Client: The target is a DUF4065 domain-containing protein from Mucilaginibacter: MSNSFKFKKSVQSVTFFAQKEGGTINYMKAGKLVYLADKLHLRKYGRSITNDTYVAMKNGPVPSRTKDIILKSEWFGHDIVEYSNMYLTRPEGYNISSIGELESKVFSQTDLALLEQVYNEYGHLNEFDLSDYTHTFPEWKRFESQLTADRNRAFPIISDDLFLPLNSDRTLSQNEELLAMSKEVYQNMY

The starting minibinder is: MEKTPEEEFEETKGKLRKVVADLIKKIEENAKILLAKGDKKILEKIIHGALIILDLVEDFILSL

Predicted complex (target, then binder):
């Protein structure tokens, strides 16, 4: 399979969160919420919603392909950008807006449930609060000293770190044996 | 008017996906009741494993 990134799910996840915000959302916040939804889905089911590529950057973990969609990067080719333009505006300042009806049919039941859960649990936080919170994650902390030394760098997140126990977050917290099951599925099926 | 083979395929795919999605939802809802009582560790593992398998099936159906 040459196509692992789920670009329609990425576009519609951003659209989902923009609509939860009344139609317009700060795009750093949208990216953090997509990251949290993918991380939660990985931990519960051994599969991410978007199957993005994640990088550690100065402001926390970033879903890099979703960031490219938000910024309308031409790296994806015409079809992906055309699809994105049906549902999302080009950024104005730090904001993006939804323009079409959410195409929820792209999502599984678990995808939709976790997008909703992530907004319910984290949607009250602004982009700076979310950035600060994601700095506590072990997958980011692995690179903290390097990112402190050079704030313009980016490091590929090591997927095993996405399944490490989290003591302080009731939503992302999972029994360690359940996390091990999800990790094994991810490593062998995706 | 008769359905095309492609229309019948998409309709069948949608019906199968809905059955799987409804089962996931029922398991999650009823698991809350069962997990609220007694020793839950074995039951949690069984429910977690079942949900992982059903998610794989639903996601596979969506990819068809």
């Amino acid at each position: 399979m040459s196509n692992s990134f789920k670009f329609k799910k990425s576009v519609q996840s951003v659209t989902f969160f923009a609509q939860k915000e009344g139609g317009t959302i700060n795009y750093m916040k949208a990216g953090k919420l997509v990251y949290l939804a993918d991380k939660l889905h990985l931990r519960k089911y051994g599969r991410s919603i978007t199957n993005d590529t994640y990088v550690a950057m100065k402001n926390g973990p970033v879903p890099s392909r979703t960031k490219d969609i938000i910024l309308k990067s031409e790296w994806f080719g015409h079809d992906i950008v055309e699809y994105s333009n049906m549902y999302l505006t080009r950024p104005e300042g730090y904001n993006i807006s939804s323009i079409g009806e959410l195409e929820s049919k792209v999502f599984s039941q678990t995808d939709l449930a976790l997008l909703e859960q992530v907004y319910n649990e984290y949607g009250h936080l602004n982009e700076f609060d979310l950035s600060d919170y994601t700095h506590t994650f072990p997958e980011w902390k692995r690179f903290e000293s390097q990112l402190t030394a050079d704030r313009n760098r980016a490091f590929p997140i090591i997927s095993d770190d996405l399944f490490l126990p989290l003591n302080s977050d009731r939503t992302l917290s999972q029994n360690e044996e359940l996390l091990a099951m999800s990790k094994e599925v991810y490593q062998n099926m995706y | 008017m008769e359905k095309t083979p492609e229309e019948e395929f998409e309709e069948t795919k949608g019906k199968l996906r809905k059955v799987v999605a409804d089962l996931i939802k029922k398991i999650e809802e009823n698991a809350k009741i069962l997990l609220a009582k007694g020793d839950k560790k074995i039951l949690e593992k069984i429910i977690h494993g079942a949900l992982i398998i059903l998610d794989l099936v639903e996601d596979f159906i969506l990819s068809l």

Consultant: All structures and binding outcomes here are computed predictions, not measurements.

Client: Will the binder mutation Asp59→Asn let it engage the target more strongly?

Consultant: No, about as strongly, by prediction, so the start remains the running best. Asp59 forms salt bridges with target Lys9 and Arg47. Neutral Asn gives these up but hydrogen-bonds to Lys9 and still rests against Arg47, which may compensate.

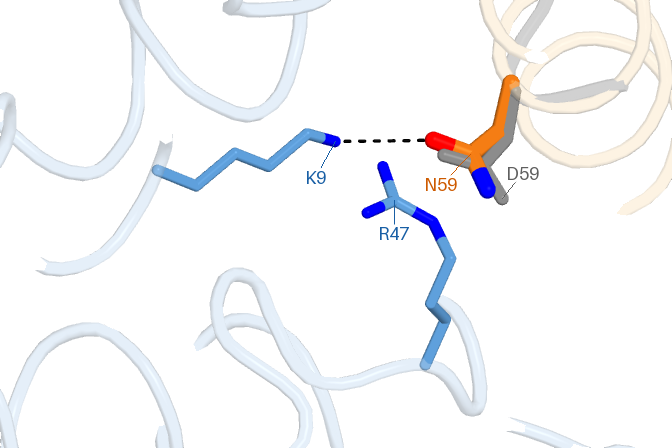
Asp59→Asn beside target Lys9 and Arg47, with the old side chain gray, the new one orange and target residues blue. Each close-up shows one of several predicted models, with close polar atoms joined by dashes; only those that persist from model to model count as bonds in the text.

Client: Assume Ile61→Leu is introduced. Is binding predicted to drop?

Consultant: No, it's predicted to rise, and this becomes the running best. Neither side chain holds a target contact, so the effect is probably indirect. The binder resettles: its first helix brings Lys15 and Leu16 against target Met189, and Val19 against target Val185. Binder Ile24 and Glu28 release target Thr110 and Tyr45.

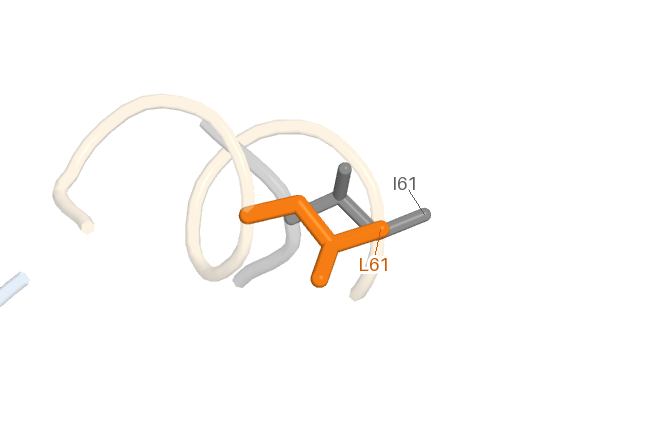
Ile61→Leu, with no target residue near enough to draw.

Client: So if I introduce Lys25→Glu/His48→Gln/Ser63→Asp, does binding go down?

Consultant: Yes, the prediction drops, so we discard them. Gln48 keeps histidine's hydrogen bond to the backbone of target Lys44, but trades packing against Lys44 and Tyr45 for Met181. Glu25 grazes target Gln109, and Asp63 pairs with target Lys6. The first helix loses its hold on Met189 and Val185, a plausible cause that I can't assign to one mutation.

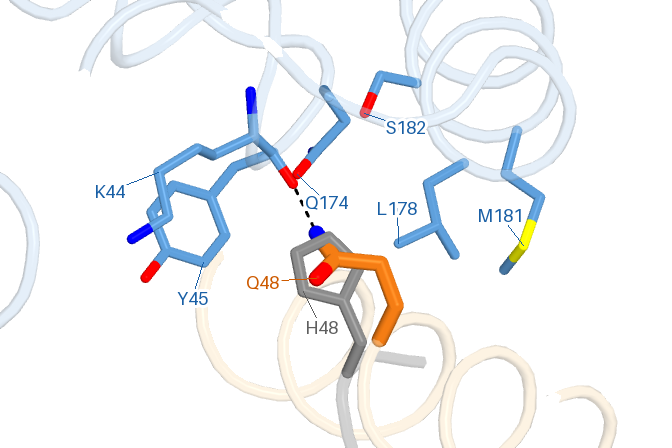
His48→Gln among target Lys44, Tyr45, Leu178 and Met181.

Client: Will Asp59→Phe/Phe60→Tyr strengthen binding?

Consultant: No, predicted binding is far weaker, with no reliable placement of the binder, and both are dropped. Binder Phe60 has no lasting target contact, whereas Asp59 faces target Lys9 and Arg47. I suspect a bulky, nonpolar ring suits that charged site poorly, though the pair isn't separated.

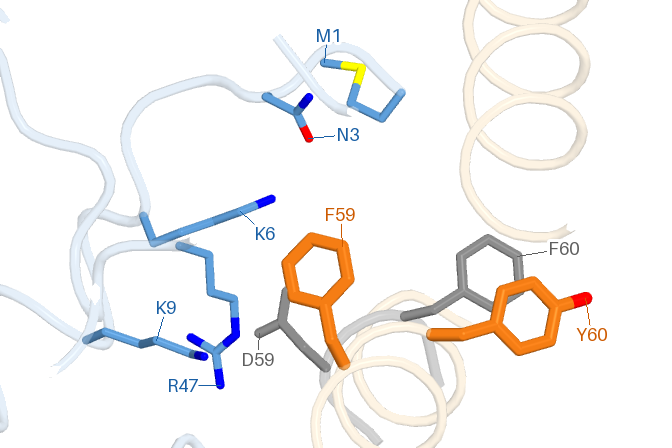
Asp59→Phe/Phe60→Tyr near target Lys6, Lys9 and Arg47.

Client: Assume we make Leu56→Gln/Asp59→His. Is binding predicted to drop?

Consultant: Yes, it's predicted to drop, and the running best stands. Position 56 leaves target Val185 for Met189 and Tyr190, hydrogen-bonding to the latter. His59 still touches target Arg47 but forms no salt bridges. The binder also moves, and its first helix again lets go of Met189 and Val185.

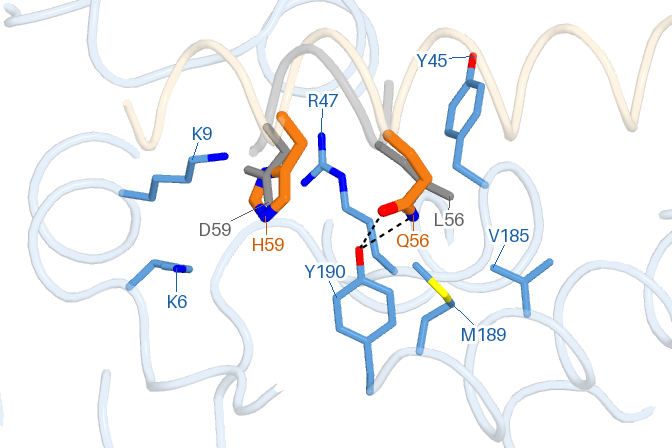
Leu56→Gln/Asp59→His with target Lys9, Arg47, Val185, Met189 and Tyr190.

Client: If I introduce Lys45→Tyr/Asp59→Asn/Ser63→Asn, does binding go down?

Consultant: Yes, it falls in the model, so none is kept. Binder position 45 exchanges a salt bridge with target Glu177 for packing against Leu178 and Met181. Asn59 hydrogen-bonds to target Lys9, Asn63 just brushes target Lys6, and the same first-helix contacts vanish. Asn59 alone was neutral in the starting design, which casts some suspicion on the other two.

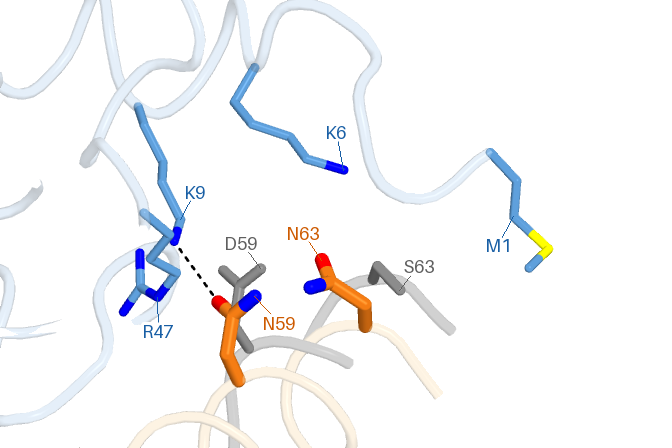
Asp59→Asn/Ser63→Asn near target Met1, Lys6, Lys9 and Arg47.

Client: Will Ile52→Tyr/Asp55→Lys give a tighter complex?

Consultant: No, the prediction is much worse and yields no trustworthy complex, so we leave both. Binder Ile52 nestles among target Tyr45, Met181 and Val185, where tyrosine may be too large. Binder Asp55 pairs with target Arg47 and hydrogen-bonds to Ser108 and Thr110, so lysine would put a positive charge beside another. Either could be responsible.

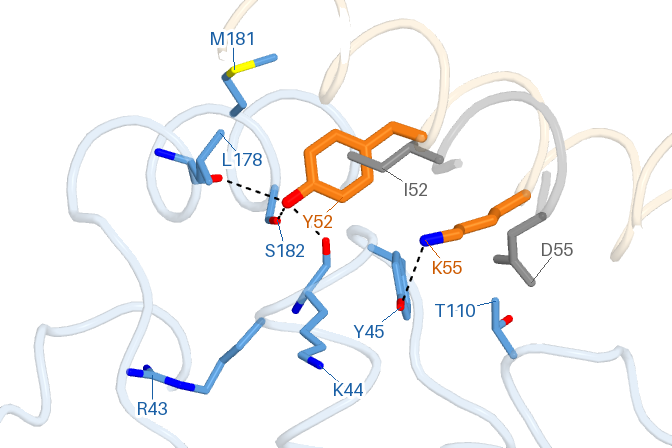
Ile52→Tyr/Asp55→Lys with target Tyr45, Thr110 and Met181.

Client: Assume Lys15→Leu/Leu16→Tyr/Leu51→Ile goes in. Is binding predicted to drop?

Consultant: No, it's predicted to stay level, leaving the running best unchanged. Binder positions 15 and 16 both still lie against target Met189, which suggests that surface accepts different side chains with ample nonpolar area. Tyr16 also reaches target Ser2, and Ile51 meets target Tyr45 more fully, while binder Leu56 loses target Val185.

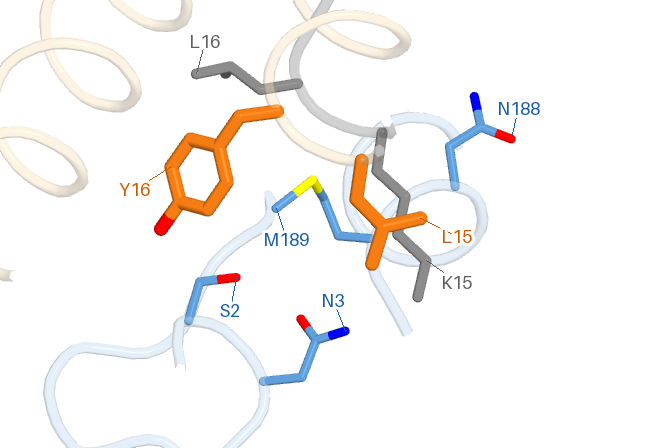
Lys15→Leu/Leu16→Tyr near target Ser2, Asn188 and Met189.

Client: So if I introduce Leu23→Met, does binding go down?

Consultant: No, the prediction holds steady, and we stay with leucine. It touches target Met181 and Val185, while methionine, similarly hydrophobic, keeps only Met181 at no evident cost.

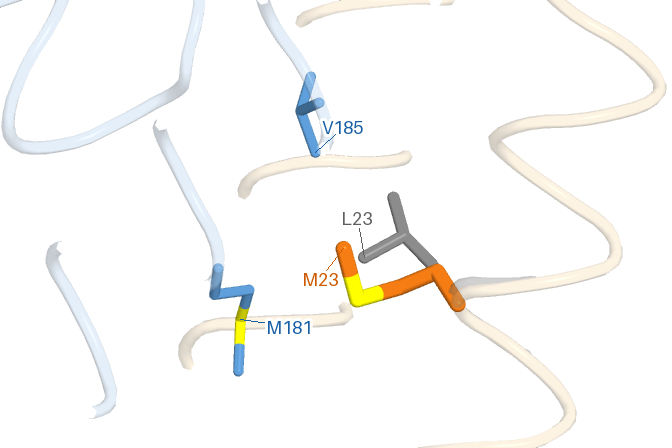
Leu23→Met beside target Met181 and Val185.

Client: Will Leu64→Ala let the binder engage more strongly?

Consultant: No, far less strongly by prediction, with no dependable binding arrangement, so Leu64 stays. This terminal binder residue has no persistent target contact, and the interface doesn't explain the result. Perhaps it supports the binder's own fold.

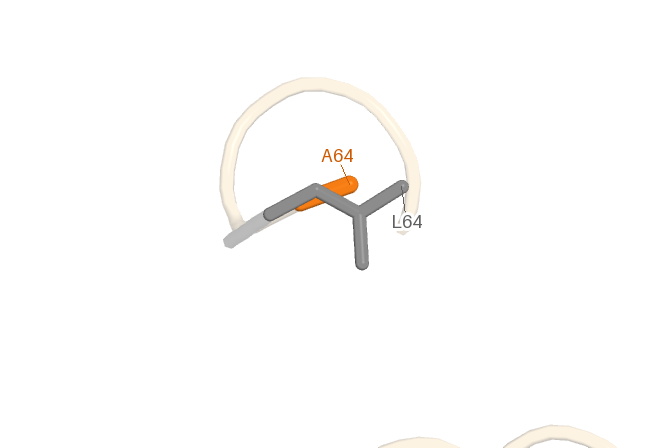
Leu64→Ala, with no target residue close enough to show.

Client: Assume Ser63→Gln is introduced. Is binding predicted to drop?

Consultant: Yes, it's predicted to drop, so we keep serine. Position 63 trades contact with target Met1 for a hydrogen bond to target Lys6, but the binder repositions and its first helix leaves Met189 and Val185. The new bond apparently doesn't repay that lost packing.

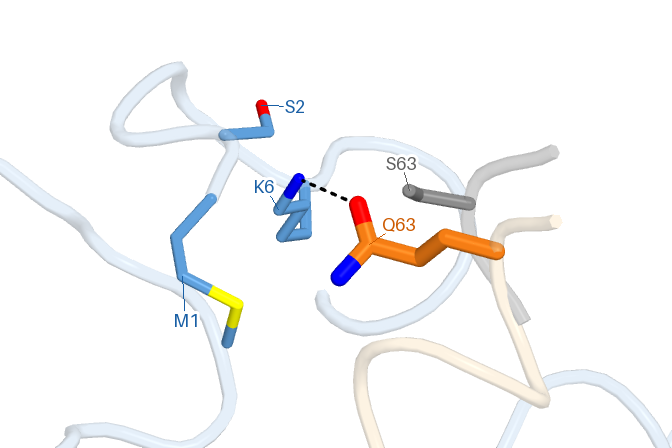
Ser63→Gln near target Met1, Ser2 and Lys6.

Client: If I introduce His48→Phe/Gly49→Ala, does binding go down?

Consultant: No, predicted binding goes up, and both join the running best. Phe48 gives up the backbone hydrogen bond to target Lys44 and packs among Lys44, Leu178 and Met181. Ala49 sits against Met181, which glycine only skimmed. Better hydrophobic filling may explain it, along with alanine's preference for helices, though the two share the credit.

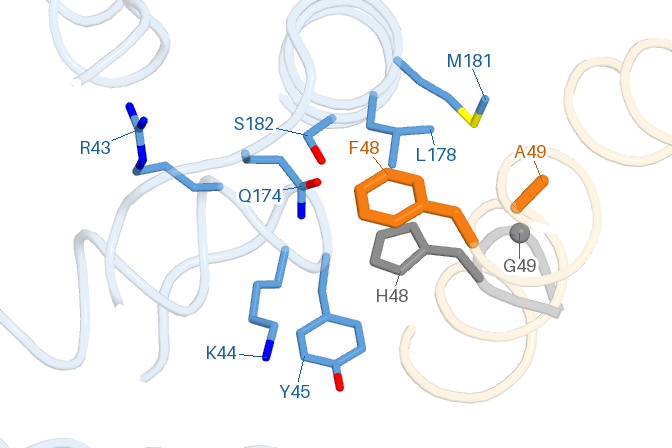
His48→Phe/Gly49→Ala among target Lys44, Tyr45, Leu178 and Met181.

Client: Will Lys3→Leu/Asp22→Asn/Ser63→Asp strengthen binding?

Consultant: No, modelled binding is about the same, and they aren't carried forward. Binder position 3 stays off the target. Asn22 replaces a like-charge encounter with target Glu184 by a hydrogen bond, and Asp63 gains target Met1 and a salt bridge to Lys6. These look favorable, yet bring no net gain.

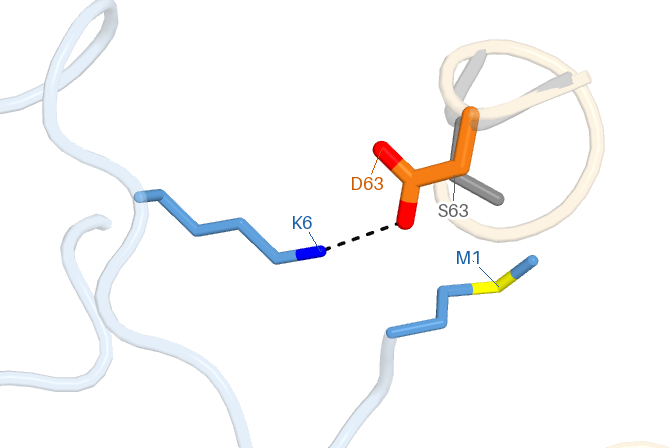
Ser63→Asp beside target Met1 and Lys6.

Client: Assume we make Leu16→Asp/Lys41→Leu/Glu58→Asp. Is binding predicted to drop?

Consultant: Yes, it's predicted to drop sharply, with no credible docked structure, so all are discarded. Asp16 puts a charge where leucine covers target Met189. The shorter Asp58 may miss glutamate's contact with target Ser108 and its hydrogen bond to the Gln109 backbone. Binder Lys41 hardly reaches target Asn175, so I suspect the other two more.

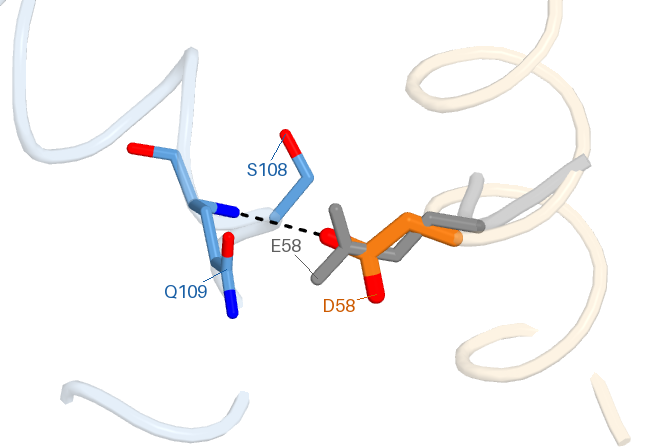
Glu58→Asp beside target Ser108 and Gln109.

Client: So if I introduce Arg17→Glu/Asp22→Asn/Ile33→Asp, does binding go down?

Consultant: No, it goes up in the prediction, giving a new running best. Asn22 again hydrogen-bonds to target Glu184 where aspartate likely repelled it. Binder positions 17 and 33 have no stable target contact before or after. Since Asn22 also appeared in a trial that came out level, I can't credit it alone.

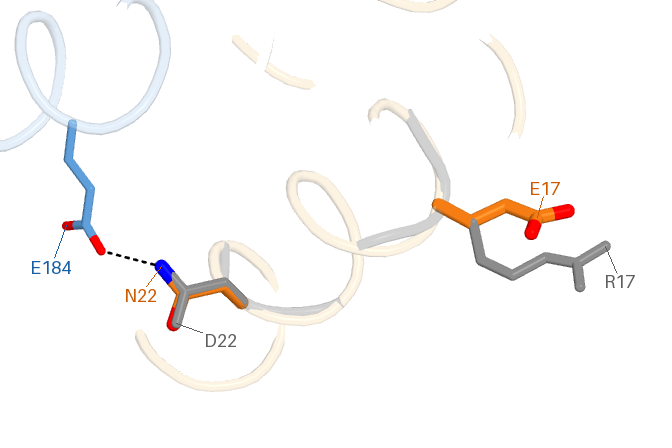
Arg17→Glu/Asp22→Asn, with target Glu184.

Client: Will Leu23→Met help the binder engage more strongly in this new background?

Consultant: No, predicted strength is again similar, so leucine remains. This time methionine keeps both target Met181 and Val185, suggesting that either hydrophobic side chain serves.

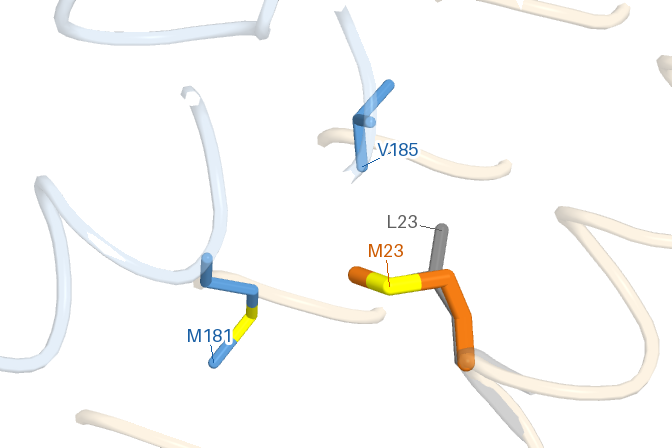
Leu23→Met with target Met181 and Val185.

Client: Assume Phe9→Arg is introduced. Is binding predicted to drop?

Consultant: No, it's predicted to rise, and Arg9 enters the running best. Phenylalanine leans on target Met1, while arginine makes no lasting target contact. That doesn't explain the gain, although a charged residue may suit an exposed position better.

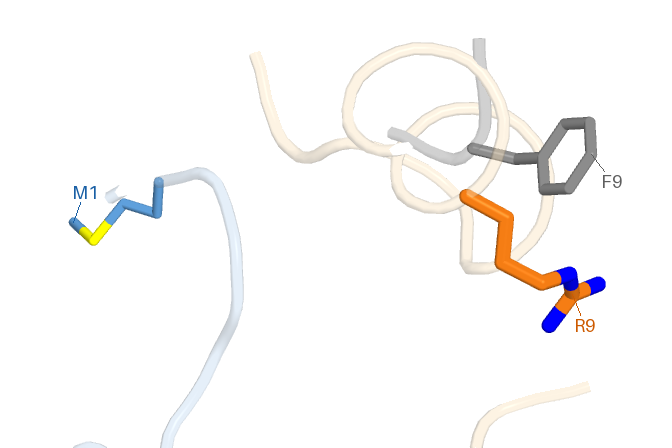
Phe9→Arg near target Met1.

Client: If I introduce Glu8→Lys, does binding go down?

Consultant: Yes, the prediction drops, so glutamate stays. Binder Glu8 only brushes target Met1 and Ser4, and lysine only Met1. Such faint contacts explain little, but the charge reversal might be unfavorable near the target's lysine-rich N-terminus.

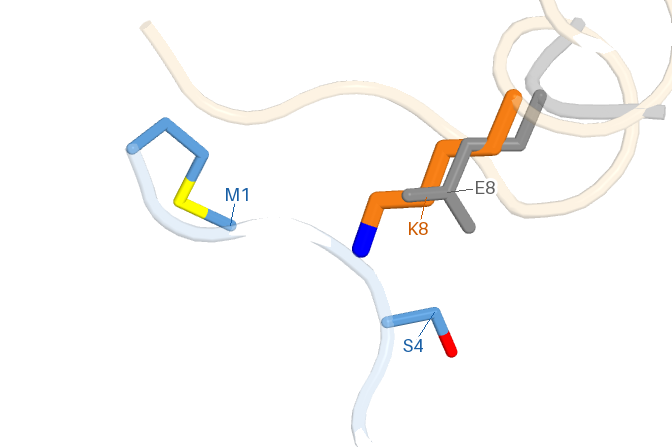
Glu8→Lys near target Met1 and Ser4.

Client: Which design is best overall?

Consultant: The one carrying Phe9→Arg/Arg17→Glu/Asp22→Asn/Ile33→Asp/His48→Phe/Gly49→Ala/Ile61→Leu. It is predicted to bind far better than the start, with a confidently modelled interface.

Its sequence is: MEKTPEEEREETKGKLEKVVANLIKKIEENAKDLLAKGDKKILEKIIFAALIILDLVEDFLLSL

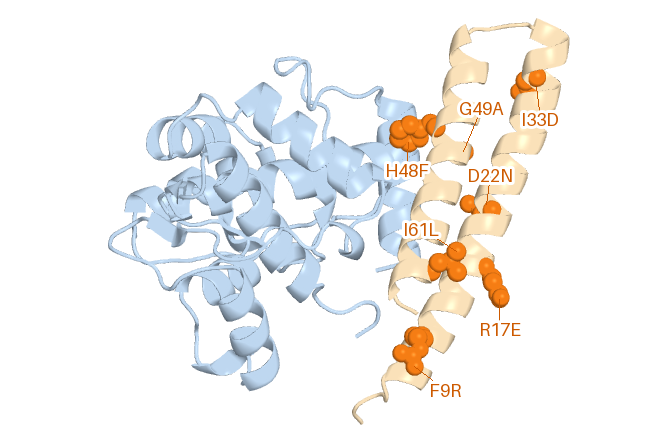
The final complex, with the target pale blue, the binder pale orange and side chains that differ from the start as orange spheres.

Client: What does this target want from a binder?

Consultant: The predictions favor hydrophobic coverage of the target helix bearing Leu178, Met181, Val185 and Met189. The binder supplies aromatic Phe48, aliphatic Ile52 and Leu56, and, from its first helix, Leu16, Val19, Leu or Met at 23, and the stem of Lys15. Small Ala49 accompanies Phe48.

Around that patch they favor matched polar groups. Binder Asp55 and Asp59 meet target Arg47, with Asp59 also reaching Lys9, though Asn was tolerated there. Binder Asp55 and Glu58 hydrogen-bond to the target's Ser108 to Thr110 stretch. Binder Lys45 pairs with target Glu177, and binder Asn22 and Lys26 with target Glu184.

The predictions also favor keeping Leu61 and Leu64 in the binder, despite their lack of direct contacts. They argue against Gln63, Lys8 and changes that pull the first helix off target Met189 and Val185. Bulky rings at binder positions 52 or 59, a positive charge at 55, and aspartate at 16 or 58 are also best avoided, though each was seen only alongside other mutations.